# Changes to a minibinder against a peanut RNase H type-1 domain

The target was the RNase H type-1 domain-containing protein from Arachis hypogaea.

Target sequence: MKINVDATVPHDINRGVGVVIRNDMRIITASRTQAIPYPLEAHEAEAYATFWGLNFAKDYCFLKVILESNNIEVMDALKQRRYFNSCFRTFIIDAISLIRNFRIVEFSHVKRKKNRVVHELATLALTNPSCM

Starting binder: QEERSLRYLENGKPKTKTVTVDIIDGLLLRKPDGTYDAFIALENGELIVITIDEEDVEAFVDFVDQ

All structures and binding effects here are computed estimates that would need experiments to confirm them.

## Ile24Lys/Gly26Ser/Glu58Val

With Ile24Lys/Gly26Ser/Glu58Val introduced, predicted affinity fell sharply relative to the starting design, which remained the current lead. On the binder's third strand, Ile24 had rested against target Lys113 and the Gly26 backbone had hydrogen-bonded to target Arg26. Helical Glu58 had touched target Met25. The variant could not be placed reliably. A lysine beside target Lys113 and Lys114 may have been repelled, but no change was tested alone.

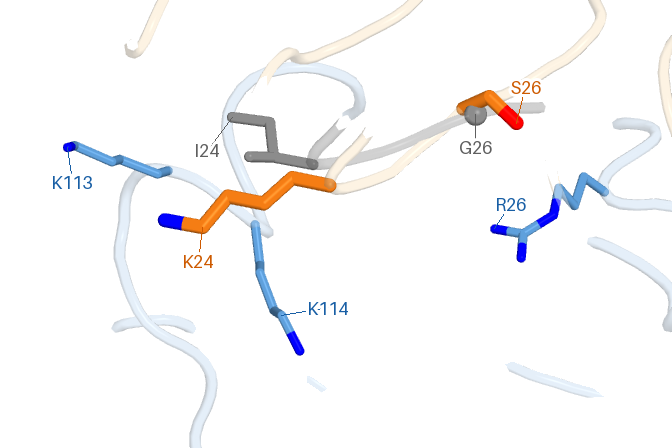
Ile24Lys and Gly26Ser with target Arg26, Lys113 and Lys114, showing old side chains in gray, new ones in orange and target residues in blue. Dashes in these pictures mark polar contacts in a single prediction; some don't hold up in repeat predictions, and the text doesn't count them.

## Asp65Glu

The Asp65Glu variant was predicted to engage the target about as strongly as the current lead, and was not kept. Both acids formed a salt bridge from the binder's helix to target Arg26, suggesting that this position tolerated the extra length.

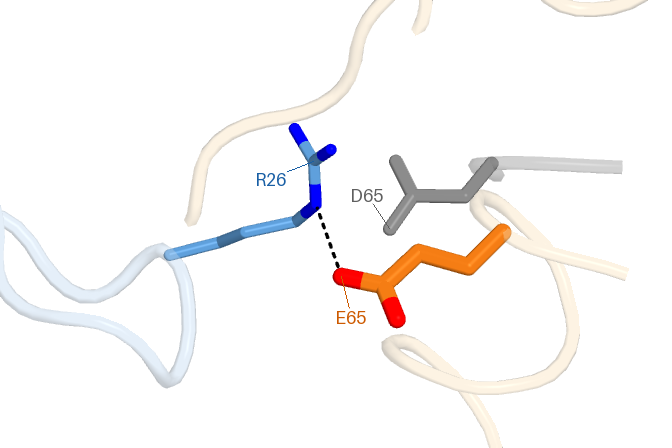
Asp65Glu with target Arg26.

## Leu29Pro/Tyr36His/Gly45Ser

For Leu29Pro/Tyr36His/Gly45Ser, the takeaway was a large drop in predicted binding. Binder Leu29 had lain against target Ile28 and binder Tyr36 against target Ile27, while the backbone of binder Gly45 had hydrogen-bonded to target Arg116. No dependable complex emerged. Proline may have distorted the third strand, though the other changes could also have been responsible.

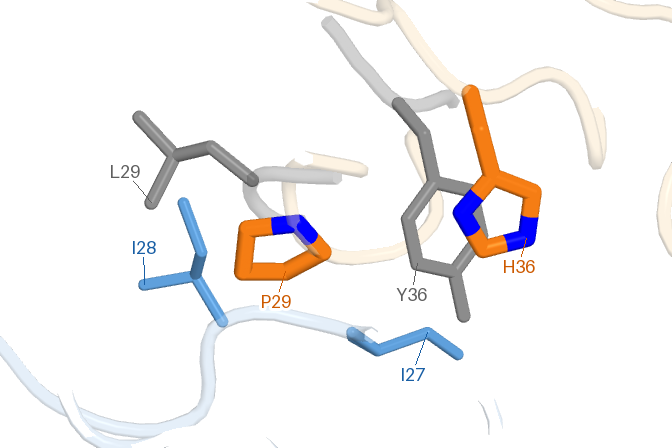
Leu29Pro and Tyr36His with target Ile27 and Ile28.

## Asp25Gln

Against the current lead, Asp25Gln likely lost on predicted binding, and by a wide margin. Asp25, on the binder's third strand, had formed a salt bridge with target Arg26 and touched target Val117. With neutral glutamine, the binding mode became uncertain, suggesting that negative charge helped anchor the binder on this basic patch.

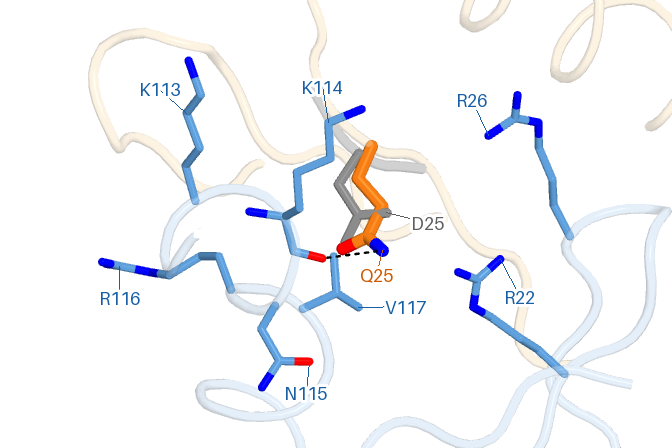
Asp25Gln with target residues including Arg22, Arg26, Lys114 and Val117.

## Leu27Val

With Leu27Val introduced, predicted affinity held roughly steady, and the current lead stayed. Binder Leu27 had packed against target Arg22, Arg26, Ile28 and Val117. Valine gave up Arg26 but touched target Leu121, while target Arg22 gained a salt bridge to binder Asp25 and a hydrogen bond to the backbone of binder Gly26. These gains may have offset the smaller side chain.

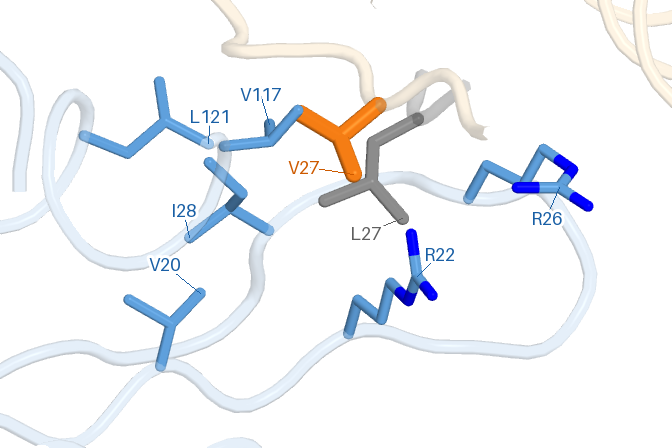
Leu27Val with target residues including Arg22, Ile28, Val117 and Leu121.

## Gly26Trp/Leu28Asp/Glu58Trp

The Gly26Trp/Leu28Asp/Glu58Trp variant was predicted to engage the target far less strongly than the current lead. Binder Leu28 had paired backbone to backbone with target Arg26 and Ile28, its side chain covering target Ile27. No credible placement was found. Tryptophan may have crowded the binder's glycine site or its contact with target Met25, and aspartate would suit Ile27 poorly, but these effects were not separated.

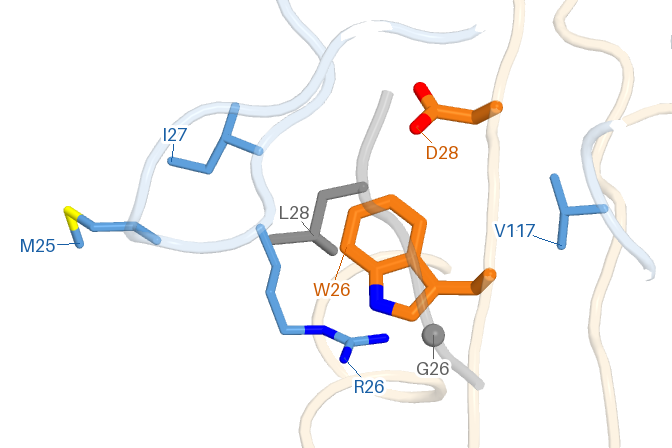
Gly26Trp and Leu28Asp with target Met25, Arg26, Ile27 and Val117.

## Glu2Pro/Val57Ile/Glu58Gln

The takeaway for Glu2Pro/Val57Ile/Glu58Gln was that predicted binding improved, making it the current lead. In the binder's helix, Val57 had only grazed target Met25 and Ile27, whereas the larger isoleucine settled against both. Gln58 preserved the Met25 contact, and binder loop position 2 made no lasting contact before or after. Fuller hydrophobic packing was a plausible cause, although no change was isolated.

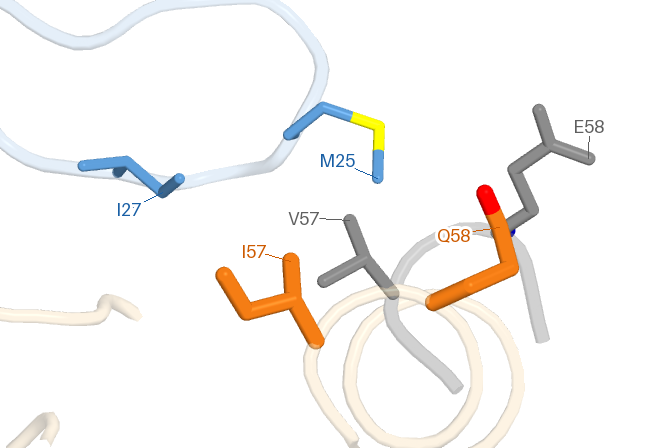
Val57Ile and Glu58Gln with target Met25 and Ile27.

## Tyr36Ser

Set against the current lead, Tyr36Ser likely lost on modelled binding. Serine, on the binder's fourth strand, did not maintain the ring's contact with target Ile27. Binder Ile57 also came away from target Met25 and Ile27, and binder Asp25 from target Val117. The tyrosine may therefore have supported its neighbors' packing as well.

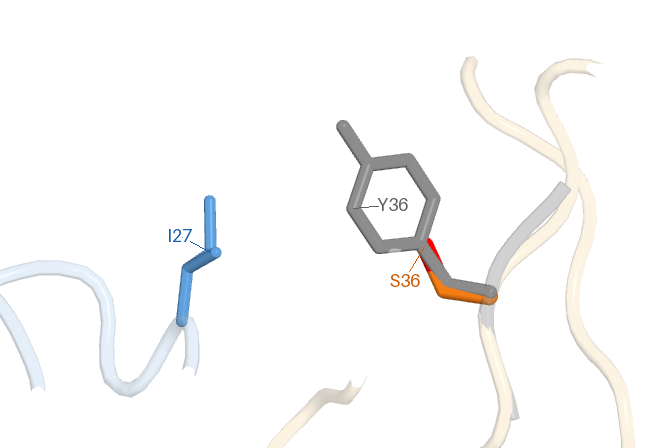
Tyr36Ser with target Ile27.

## Leu27Phe

With Leu27Phe introduced, predicted affinity rose, and this variant became the current lead. The ring packed against target Ile28, Val117 and Leu121, giving up leucine's contacts with the target arginines. Binder Asp25 left target Val117, and both it and the Gly26 backbone engaged target Arg22. Valine had also reached Leu121 and brought in those Arg22 interactions without a benefit, so the ring's greater hydrophobic surface probably made the difference.

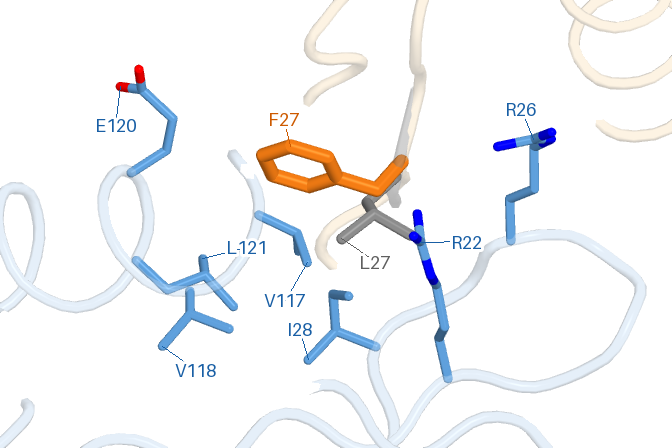
Leu27Phe with target residues including Arg22, Ile28, Val117 and Leu121.

## Leu28Phe/Leu47Phe

The Leu28Phe/Leu47Phe variant was computed to engage the target much less strongly than the current lead. Binder Phe28 kept the backbone pairing and added packing against target Arg26. Binder Phe47, on the fifth strand, touched target Val117 as well as Glu120. However, binder Asp25 and Gly26 lost target Arg22, and a salt bridge between binder Glu43 and target Lys113 disappeared. The added bulk may have shifted the binder at the expense of these polar links.

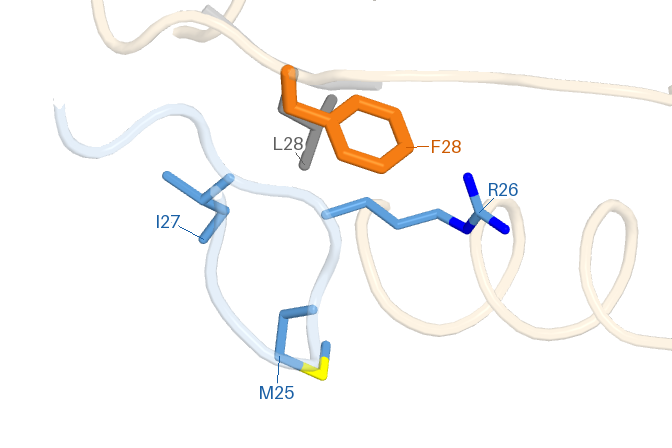
Leu28Phe with target Met25, Arg26 and Ile27.

## Asp25Glu/Glu43Arg

For Asp25Glu/Glu43Arg, the upshot was that predicted binding deteriorated. Binder Glu25 kept the salt bridge to target Arg26 but lost the one to Arg22, and approached the like-charged target Glu68. In the binder's loop, Arg43 replaced the salt bridge to target Lys113 with a hydrogen bond from its backbone. Poorer charge matching at either position could have outweighed the extra packing gained nearby.

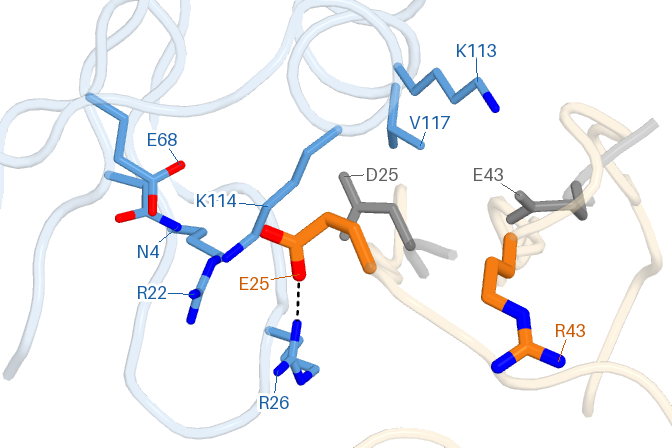
Asp25Glu and Glu43Arg with target residues including Arg22, Arg26, Glu68 and Lys113.

## Tyr36Phe

Against the current lead, Tyr36Phe likely lost heavily on predicted binding. The ring still lay against target Ile27, but binder Phe27 now touched target Val20 and Arg22, and binder Asp25 and Gly26 lost their bonds to Arg22. Tyrosine's hydroxyl may have helped position the binder, though the local contacts did not explain so large a drop.

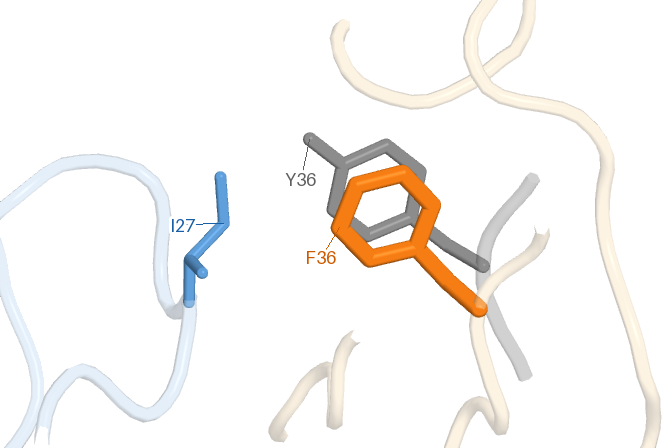
Tyr36Phe with target Ile27.

## Glu54Lys

With Glu54Lys introduced, the binder's computed affinity fell. Neither residue at this binder loop position touched the target consistently. Elsewhere, binder Gly26 lost target Arg22, binder Glu43 lost target Lys113, and binder Gln58 left target Met25. Added positive charge may have disfavored a basic target surface, but no direct contact accounted for the result.

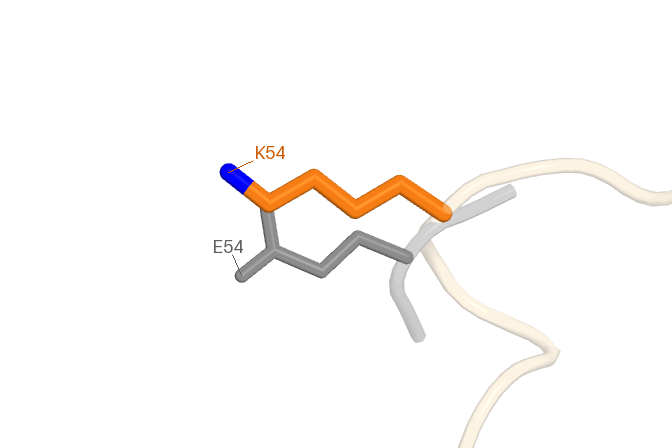
Glu54Lys, with no target residue close enough to be drawn.

## Gly26Asp/Phe27Ile/Phe60Glu

The Gly26Asp/Phe27Ile/Phe60Glu variant was expected to engage the target far more weakly than the current lead. It replaced the binder glycine whose backbone bonded to target Arg22 and Arg26, the ring on target Ile28, Val117 and Leu121, and the helical ring against target Arg26. Its position on the target was unresolved. Adding acids near the arginines evidently did not compensate for what was removed.

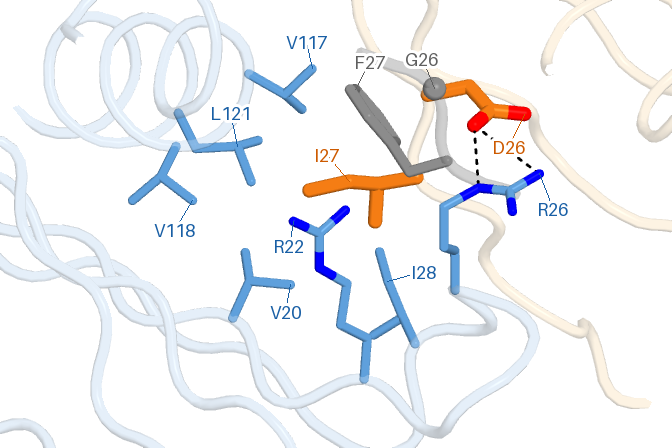
Gly26Asp and Phe27Ile with target residues including Arg22, Arg26, Ile28, Val117 and Leu121.

## Gly26Tyr/Glu43Trp

The takeaway for Gly26Tyr/Glu43Trp was a steep decline in predicted binding. No trustworthy arrangement of the complex was obtained. Tryptophan could not reproduce binder Glu43's salt bridge to target Lys113, and tyrosine may have obstructed the binder backbone's approach to the target arginines. Either could have contributed.

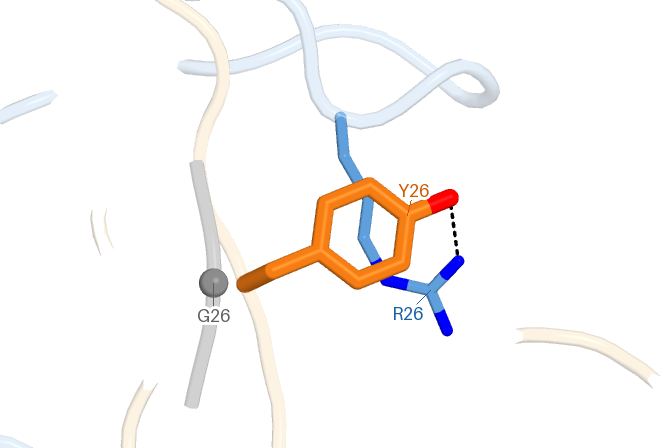
Gly26Tyr with target Arg26.

## Ile23Val/Ala41Ile

Compared with the current lead, Ile23Val/Ala41Ile likely won on predicted binding, and it was carried forward. On the binder's fourth strand, Ala41 had only brushed target Arg116, whereas isoleucine packed against it, plausibly along the arginine's aliphatic stem. Binder loop position 23 made no persistent contact in either form. Binder Leu29 gained target Leu121, while binder Leu47 left target Glu120. Ile41 offered the more direct explanation, but was not tested alone.

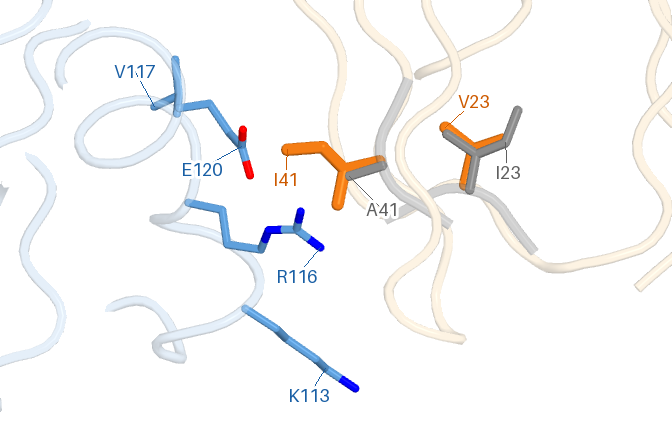
Ile23Val and Ala41Ile with target Lys113, Arg116, Val117 and Glu120.

## The final design

The best design carried Glu2Pro/Ile23Val/Leu27Phe/Ala41Ile/Val57Ile/Glu58Gln. It was predicted to bind far better than the starting design, with a confidently modelled interface.

Final binder: QPERSLRYLENGKPKTKTVTVDVIDGFLLRKPDGTYDAFIILENGELIVITIDEEDIQAFVDFVDQ

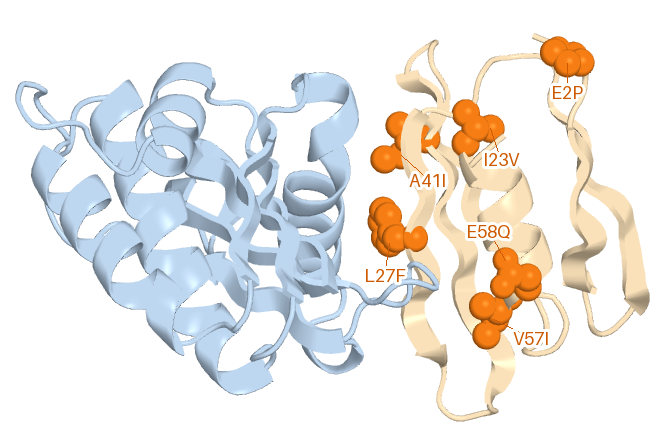
The whole final complex, with the target in pale blue, the binder in pale orange and side chains that differ from the start as orange spheres.

## What this target wants from a binder

The predictions favored a binder strand paired with the target backbone at Arg26 and Ile28, with hydrophobic side chains around it. Phenylalanine at binder position 27 covered target Ile28, Val117 and Leu121 and outperformed leucine, which valine only matched. Binder Leu28 and Tyr36 covered target Ile27, and binder Leu29 lay on target Ile28 and Leu121. Isoleucines at binder positions 41 and 57, against target Arg116 and Met25 respectively, belonged to improved variants, though neither was isolated. The binder's helix also placed Gln58 and Val61 on target Met25, and Phe60 and Val64 on target Arg26.

The models also favored acids facing the target's basic residues: binder Asp25 for Arg22 and Arg26, Glu43 for Lys113, and either aspartate or glutamate at binder position 65 for Arg26. Glycine looked safest at binder position 26, since every replacement accompanied a large predicted loss, although always alongside other changes.

The predictions argued against neutralizing binder Asp25, replacing Tyr36 even with phenylalanine, enlarging Leu28 and Leu47 together, or putting lysine at position 54. Extra packing did not rescue variants that lost the salt bridges to target Arg22 and Lys113.